User: The target is methylglyoxal synthase from Alphaproteobacteria.

Target sequence: MSITLALVAHDRMKPALAEWAARHAAQLAPHRVVATATTGGVLRERNPHLAIRTVKSGPLGGDQQIGGMIAEGEIQALIFFPDPLAPQAHDVDVKALLRIALVYDVPCAFSPATADLLVAGGLLKG

Starting binder: MEELSFAEELEEFLKEFGFSEADRPIFDELKEEFEEFEENGSKGLLEYLQKIMNKAIELMLEATSDEEVAKVYDLAHIVERHLREIAKKQESQ

Predicted starting complex, target first:
């Protein structure tokens, strides 16, 4: 059964997210990806065969669009790689996205290793 | 002596972190469920990860400093490392 994953990363983590998608390309192939505009660009460059839908960039409201899609049940997993070197305690956009994922019990990963474990646990299996 | 168990390493982390007493039952539950997961292998891995990540998100939402955010990432790293070790072991069976 096909699912939709939201793939989001801060600038420094976009290459790591693209590499993660490439490592799992075969298992991702039957699924859909939603990404912010800039993340989607990096993903497409590395992964030309992924079915990617883009929303606006983060600064232009992309995170809010993804949060809305979570609330509507359109997204079944959130893969979000934050920049661990950037201040995040007061980042209202990051916290709002994480809060809505928690409310709707959407599986999340904050790192490539955790995302690998979600796949190992069967996230991408029908 | 070998590496610390998940329960031992988590307790050392919690001593340093100074978590709230309201969180104690949740961390005790996570330790107990990890032991059960160790016995059952990768069965239930997705559900266990989801529970851990939900707790990590709760702590992230409560964090008021970047130091507190960094501690949430440290907790996630401990969990990730131990789960990877279990997954590796079960690939050899």
């Amino acid at each position: 059964m096909s699912i939709t994953l939201a793939l989001v990363a801060h600038d420094r983590m976009k290459p790591a997210l693209a590499e993660w998608a490439a490592r799992h390309a075969a298992q991702l192939a039957p699924h859909r990806v939603v990404a912010t505009a800039t993340t989607g660009g990096v993903l497409r460059e590395r992964n030309p065969h992924l079915a990617i839908r883009t929303v606006k960039s983060g600064p232009l409201g992309g995170d809010q669009q993804i949060g809305g899609m979570i609330a509507e049940g359109e997204i079944q997993a959130l893969i979000f790689f934050p920049d661990p070197l950037a201040p995040q305690a007061h980042d209202v956009d990051v916290k709002a996205l994480l809060r809505i994922a928690l409310v709707y019990d959407v599986p999340c990963a904050f790192s490539p290793a955790t995302a690998d474990l979600l796949v190992a646990g069967g996230l991408l299996k029908g | 002596m070998e590496e610390l168990s998940f329960a031992e390493e988590l307790e050392e982390f919690l001593k340093e972190f100074g978590f709230s007493e309201a969180d104690r039952p949740i961390f005790d539950e996570l330790k107990e469920e990890f032991e059960e997961f160790e016995e059952n292998g990768s069965k239930g891995l997705l559900e266990y990860l989801q529970k851990i990540m939900n707790k990590a998100i709760e702590l992230m939402l409560e964090a008021t400093s970047d130091e507190e955010v960094a501690k949430v990432y440290d907790l996630a790293h401990i969990v990730e490392r131990h789960l990877r070790e279990i997954a590796k072991k079960q690939e050899s069976q």

Expert: All structures and binding effects discussed here are computed, not measured.

User: The binder's Asn54 touches target Leu102 and hydrogen-bonds to Asp105. Does tryptophan in its place reduce predicted affinity?

Expert: Yes, predicted affinity falls sharply, so the starting binder remains the parent sequence. The mutant has no reliable bound structure to inspect. The rigid indole probably fits poorly where a small amide meets the aspartate.

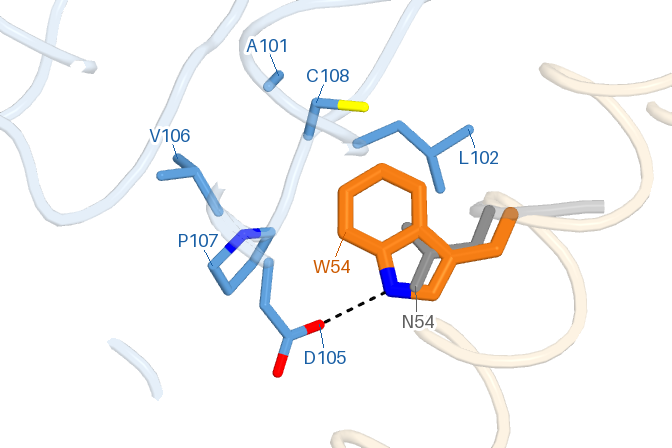
Tryptophan (orange) in place of binder Asn54 (gray), with target residues including Leu102 and Asp105 in blue. Each close-up shows one of several predicted models, with close polar atoms joined by dashes; some don't hold up in repeat predictions, and the text doesn't count them.

User: Binder Met53 rests against target Cys108, Phe110 and Thr114, and binder Ile57 against Leu98, Leu102, Cys108 and Phe110. Is arginine in place of Met53, with leucine in place of Ile57, a neutral change?

Expert: No, it is predicted to be highly detrimental, and the parent sequence stays. No dependable binding arrangement emerges. Burying a charge in this largely nonpolar patch is a plausible cause, though leucine's different branching may contribute.

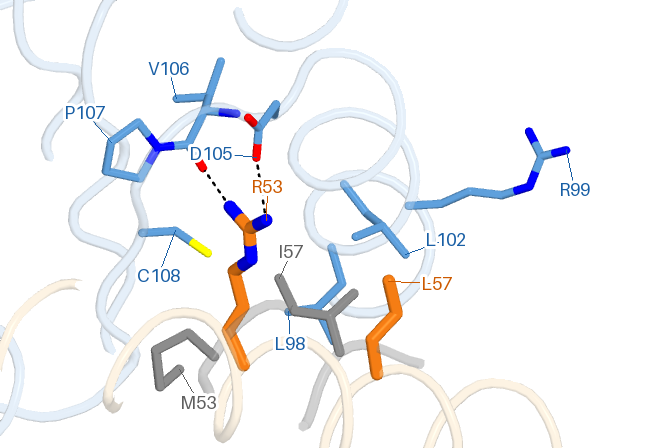
Arginine and leucine in place of binder Met53 and Ile57, with target Leu98, Leu102 and Cys108.

User: Binder Phe27 has no steady target contact, while Leu49 touches target Leu117 and Leu118. Is tryptophan in place of Phe27, with valine in place of Leu49, an improvement?

Expert: Yes, a predicted improvement, and both swaps enter the parent sequence. Trp27 also makes no lasting contact, and Val49 keeps only target Leu118. The contacts don't explain the gain, and neither swap can be credited alone.

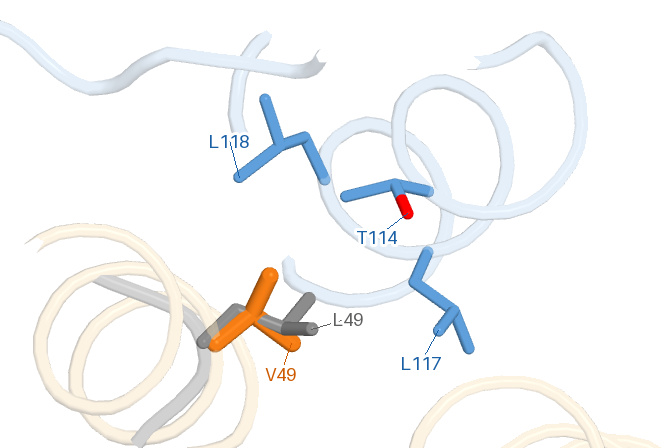
Valine in place of binder Leu49, with target Thr114, Leu117 and Leu118.

User: Binder Gln50 hydrogen-bonds to target Asp105's backbone and side chain and touches Pro107; binder Ala76 has no regular partner. Is modelled binding better with histidine in place of Gln50 and glutamate in place of Ala76?

Expert: Yes, it is predicted to be better, and both carry forward. His50 keeps those contacts and adds packing against target Asp105 and Val106. Glu76 hydrogen-bonds to target Thr114 and the backbone of Phe110 and Ser111, while lying against Phe110 and Thr114. Its carboxylate may anchor that loop, but either swap could supply the gain.

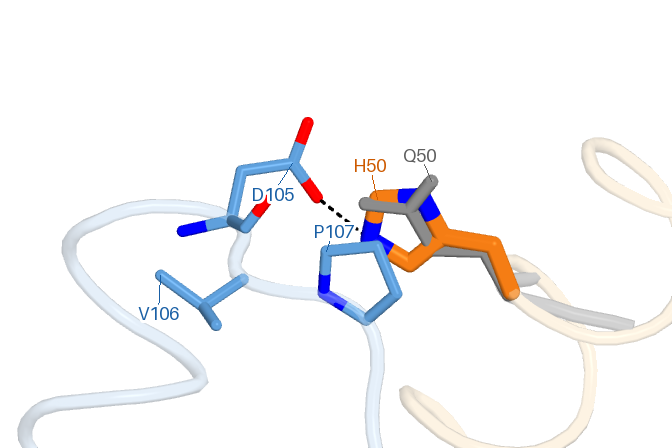
Histidine in place of binder Gln50, with target Asp105, Val106 and Pro107.

User: What happens with arginine in place of Asn54, the binder's contact with target Leu102 and Asp105?

Expert: Predicted binding stays put, as does the parent sequence. Arg54 forms a salt bridge with Asp105, touches Leu102 and hydrogen-bonds to its backbone, while binder His50 loses target Val106. A long, flexible polar residue seems to fit, though the cost of ordering it may cancel the new bonds.

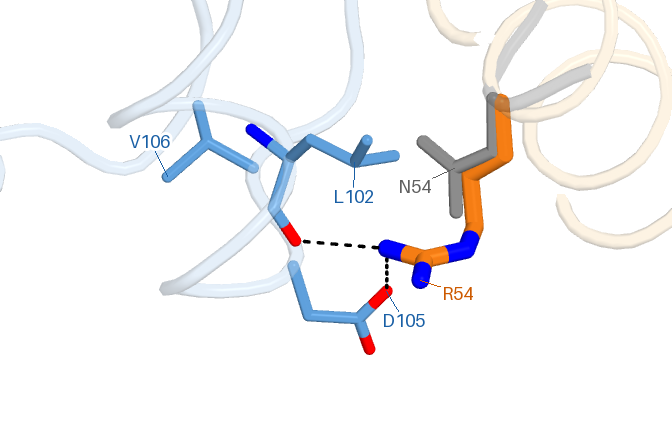
Arginine in place of binder Asn54, with target Leu102 and Asp105.

User: Binder His50 hydrogen-bonds to target Asp105 and lies against it, Val106 and Pro107. Is a mutant with tyrosine in its place worth synthesizing for tighter binding?

Expert: No, it is expected to bind far worse, so histidine stays. Tyr50 keeps the Asp105 bonds and Pro107 but loses Val106. Binder Met60 gains target Phe110, but binder Asn54, Met53 and Glu58 lose their links to target Asp105, Ala109 and Leu102, respectively. The larger ring may nudge the binder's third helix out of position.

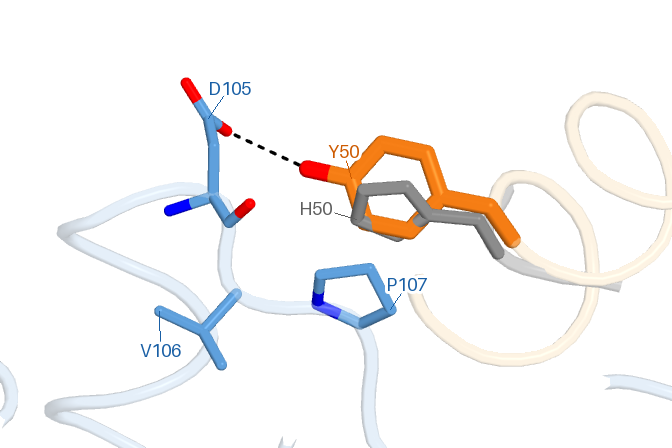
Tyrosine in place of binder His50, with target Asp105, Val106 and Pro107.

User: Binder Tyr73 touches target Pro82, Pro84 and Phe110 and hydrogen-bonds to Gln88; binder Glu80 touches target Ala113 and Leu117. Does valine in place of Tyr73, with isoleucine in place of Glu80, reduce predicted affinity?

Expert: No, computed affinity seems steady, and neither swap is kept. Val73 has no stable contact, Ile80 adds target Thr114, and binder Glu76 loses its bond to the Phe110 backbone. A gain at position 80 might mask a loss at 73.

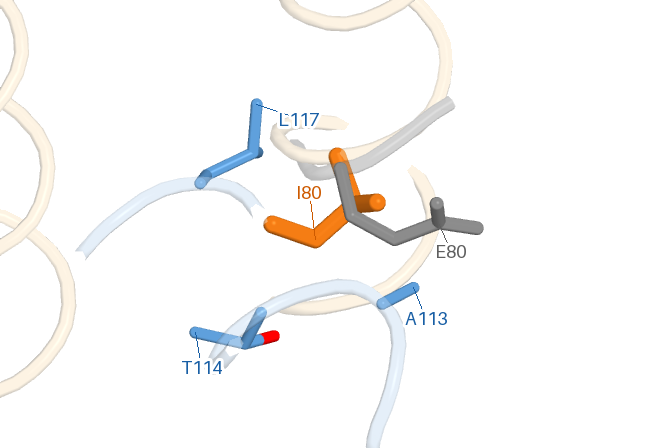
Isoleucine in place of binder Glu80, with target Ala113, Thr114 and Leu117.

User: Binder Met60 touches target Leu98, and Tyr73 has the contacts just described. Is glutamate in place of Met60, with leucine in place of Tyr73, neutral?

Expert: No, the predicted loss is large, and both are dropped. Glu60 only grazes target Lys95, Leu98 and Phe110, and Leu73 hardly reaches Phe110. Binder Asp66 loses target Pro87 and Ala89, and binder Val69 loses Ala89 too. Since the previous mutant tolerates losing the tyrosine, suspicion falls on a charge beside nonpolar residues, although neither swap is isolated.

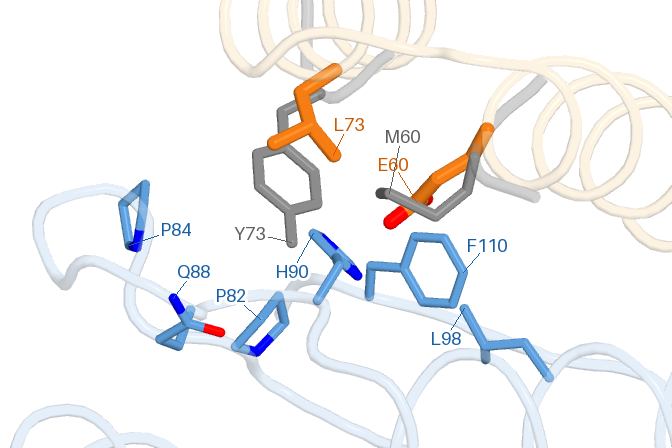
Leucine and glutamate in place of binder Tyr73 and Met60, with target Pro82, Gln88, Leu98 and Phe110.

User: Binder Val69 sits against target Gln88 and Ala89. Is threonine in its place an improvement?

Expert: No, modelled binding is neither better nor worse, and valine stays. The similarly shaped but more polar Thr69 only brushes those residues, suggesting that close packing here contributes little.

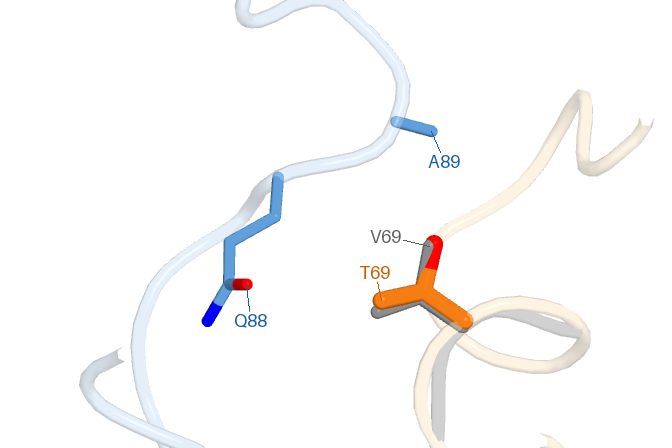
Threonine in place of binder Val69, with target Gln88 and Ala89.

User: Is the binder expected to bind better with serine in place of Glu80, which touches target Ala113 and Leu117?

Expert: Yes, predicted binding improves, and Ser80 joins the parent sequence. It touches only Ala113, and binder Glu58 loses target Leu102, so added contacts aren't the explanation. Removing a carboxylate from a nonpolar surface may lower the cost of shedding water.

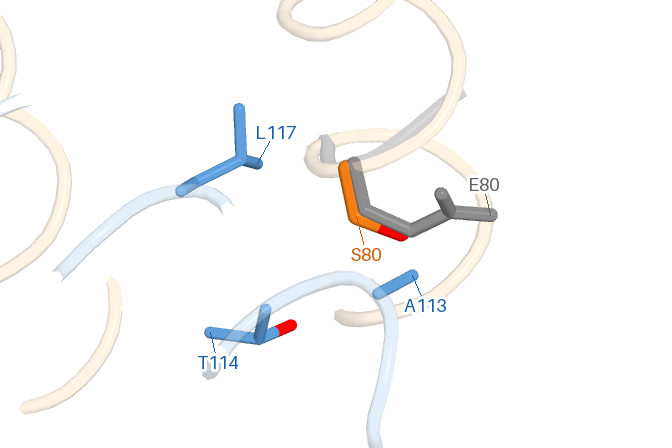
Serine in place of binder Glu80, with target Ala113, Thr114 and Leu117.

User: Ala63, in a binder loop, hydrogen-bonds through its backbone to target Lys95. What happens with tryptophan in its place?

Expert: Predicted binding goes down, so alanine stays. Trp63 keeps the backbone bond and adds no contact of its own. Binder Val69 loses target Gln88, while binder Glu58 regains target Leu102. The bulk may disturb the loop leading into the fourth helix.

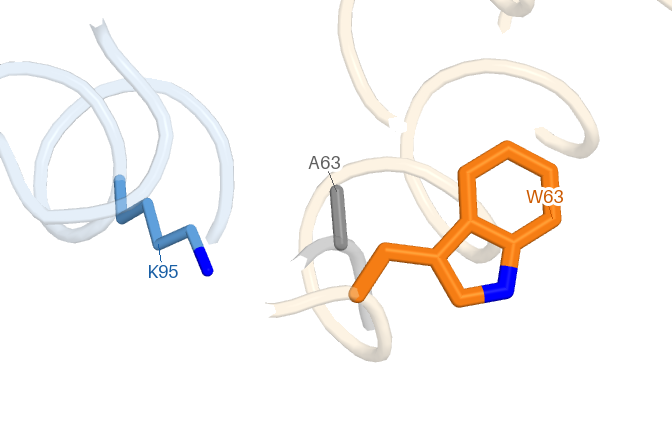
Tryptophan in place of binder Ala63, with target Lys95.

User: Binder Leu45 touches target Ala120 and Gly121; binder Met53 touches target Cys108, Ala109, Phe110 and Thr114. Is glutamine in place of Leu45, with leucine in place of Met53, worth making?

Expert: No, it is predicted to bind much worse, and neither is kept. Gln45 retains only Gly121, and Leu53 trades Cys108 and Phe110 for target Leu118. Despite some new packing elsewhere, binder Glu76 loses its bonds to the target backbone and Tyr73 loses target Pro82. Branched leucine may fail to reach where methionine does, though polarity at position 45 could also hurt.

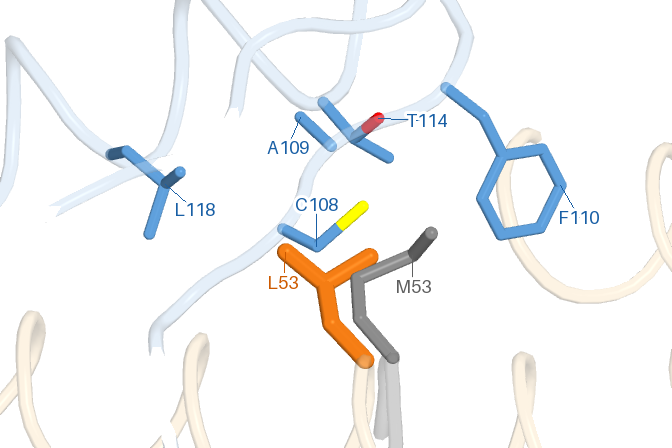
Leucine in place of binder Met53, with target Cys108, Phe110, Thr114 and Leu118.

User: Does arginine in place of His50, the binder's partner for target Asp105, Val106 and Pro107, reduce predicted affinity?

Expert: No, modelled affinity holds steady, and the parent sequence is unchanged. Arg50 forms a salt bridge with Asp105 and keeps the backbone bond and Pro107, but not Val106. Binder Glu76 loses a hydrogen bond to target Ser111. A flexible hydrogen-bond donor apparently serves about as well as histidine.

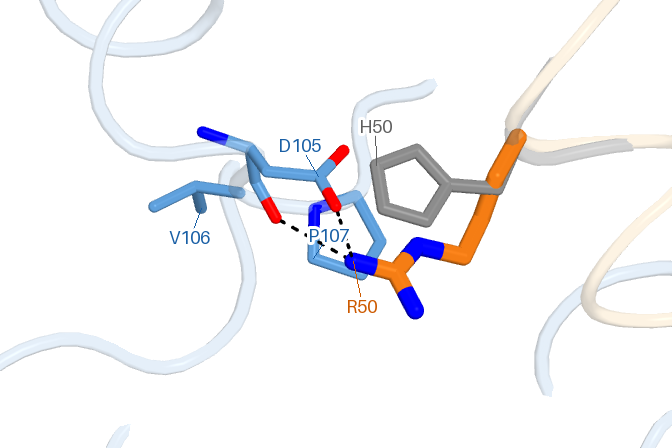
Arginine in place of binder His50, with target Asp105, Val106 and Pro107.

User: Binder His50 and Ala63 hydrogen-bond to target Asp105 and Lys95, respectively. Is phenylalanine in place of His50, with aspartate in place of Ala63, neutral?

Expert: No, it is computed to be very damaging, and both are dropped. Phe50 touches Asp105 and Pro107 without hydrogen bonds, and Asp63 lets go of Lys95. Binder Asp66 loses its bond to target Gln88. As with tyrosine, binder Asn54 and Met53 lose their links to target Asp105 and Ala109, hinting that a six-membered ring fits poorly, though the loop swap may share the blame.

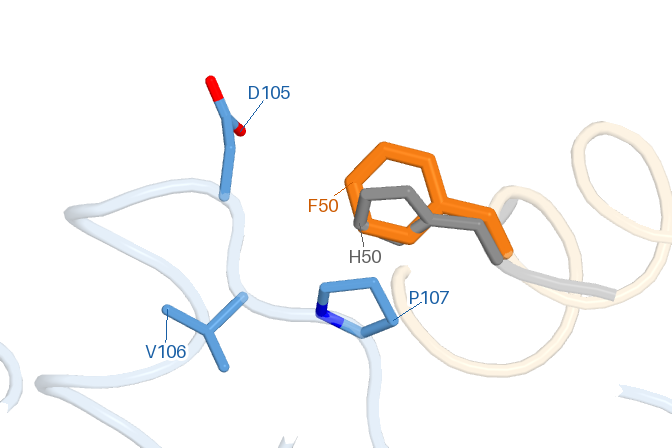
Phenylalanine in place of binder His50, with target Asp105, Val106 and Pro107.

User: Binder Ile57 contacts target Leu98, Leu102, Cys108 and Phe110; binder Asp66 touches target Pro87 and hydrogen-bonds to the backbone of Gln88 and Ala89. Is valine in place of Ile57, with glutamate in place of Asp66, an improvement?

Expert: No, predicted binding is about the same, and neither carries forward. Both keep their partners, and Glu66 adds packing against Gln88 and Ala89, while binder Met53 loses target Cys108. These conservative swaps probably preserve the chemistry that matters.

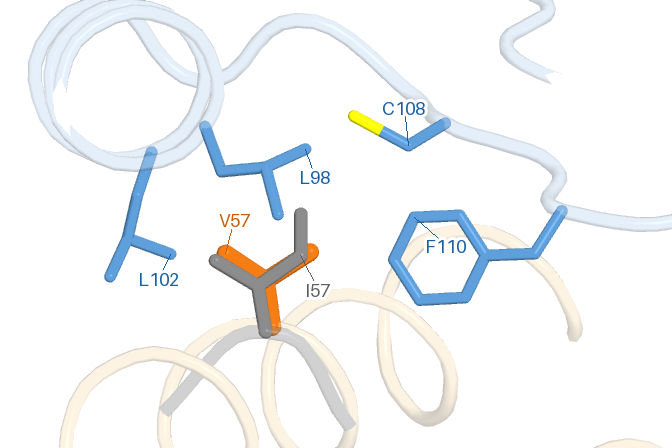
Valine in place of binder Ile57, with target Leu98, Leu102, Cys108 and Phe110.

User: Binder Ala87 makes no consistent target contact. Is modelled binding better with leucine in its place?

Expert: Yes, the prediction is better, and Leu87 enters the parent sequence. It only skims target Leu117 and Ala120. It may extend the nonpolar edge of the interface or steady the fourth helix, but such light contact leaves the cause uncertain.

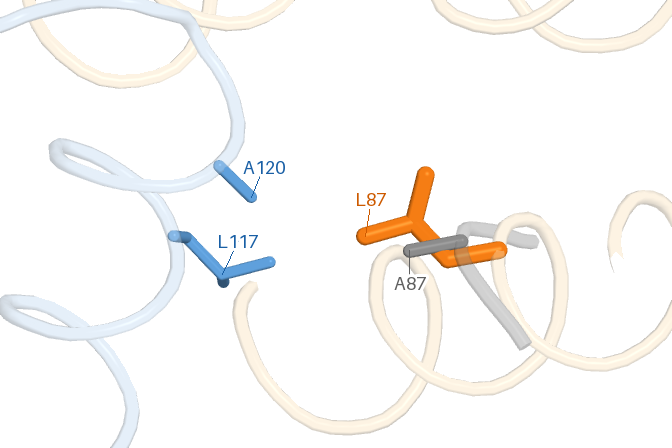
Leucine in place of binder Ala87, with target Leu117 and Ala120.

User: What happens with proline in place of binder Asp66, which touches target Pro87 and bonds to the Gln88 and Ala89 backbone?

Expert: Binding is expected to stay put, and aspartate remains. Pro66 keeps only Pro87. Binder Val69 gains that same partner, but it and Tyr73 both lose target Gln88. Those links may be worth little, or proline's rigidity may compensate.

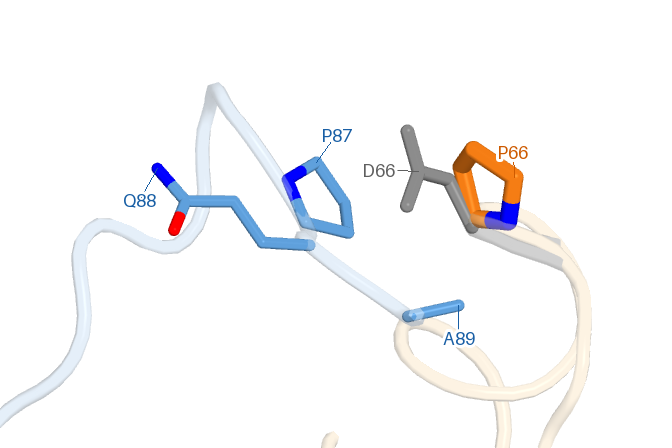
Proline in place of binder Asp66, with target Pro87, Gln88 and Ala89.

User: Binder Gly18 lies in a loop without steady target contact. Is asparagine in its place worth synthesizing alongside proline in place of Asp66, the partner of target Pro87 through Ala89?

Expert: Probably not; predicted binding looks unchanged, and the parent sequence stands. Asn18 finds no lasting partner, and the contacts shift as they do with proline alone, so the added swap appears to matter little.

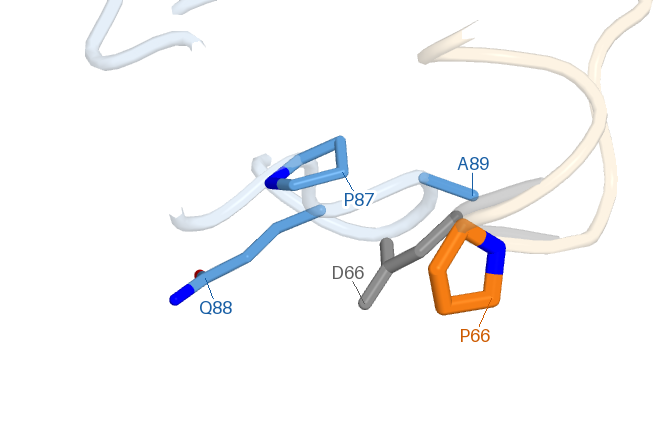
Proline in place of binder Asp66 in the double mutant, with target Pro87, Gln88 and Ala89.

User: Which design comes out best, and what does this target want from a binder?

Expert: The best carries Trp27, Val49, His50, Glu76, Ser80 and Leu87. It is predicted to bind far better than the start, with a confidently modelled interface.

Final binder: MEELSFAEELEEFLKEFGFSEADRPIWDELKEEFEEFEENGSKGLLEYVHKIMNKAIELMLEATSDEEVAKVYDLEHIVSRHLREILKKQESQ

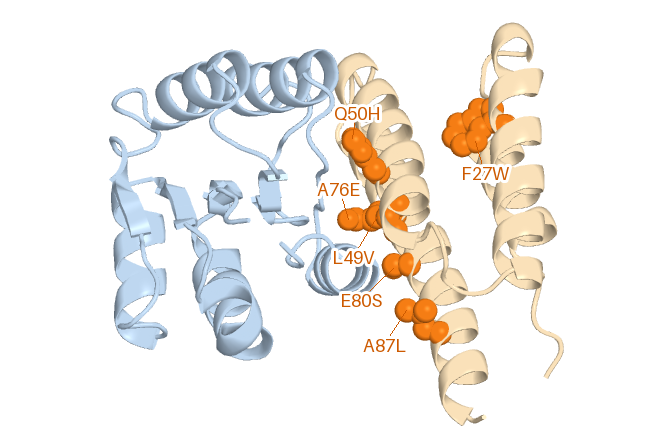
The final complex, with the target pale blue, the binder pale orange and side chains that differ from the start as orange spheres.

The predictions favor a nonpolar center on the binder's third helix: methionine at 53 and 60 and isoleucine or valine at 57, covering target Leu98, Leu102, Cys108 and Phe110. Binder Leu45, Leu46, Val49 and Leu83 extend that packing over the target stretch from Leu117 to Leu123, with Leu87 at its edge. Beside target Asp105, they favor hydrogen-bond donors: histidine at 50 and asparagine at 54, with arginine tolerated at either.

On the fourth helix, they favor small, uncharged serine at 80 and glutamate at 76 facing the target's loop backbone, though Glu76's benefit appears only together with His50. Binder positions 66 and 69 look more forgiving.

They disfavor tryptophan at 54 or 63 and tyrosine at 50. On the weaker evidence of paired swaps, they also argue against phenylalanine at 50, leucine at 53, and charges at 53 or 60.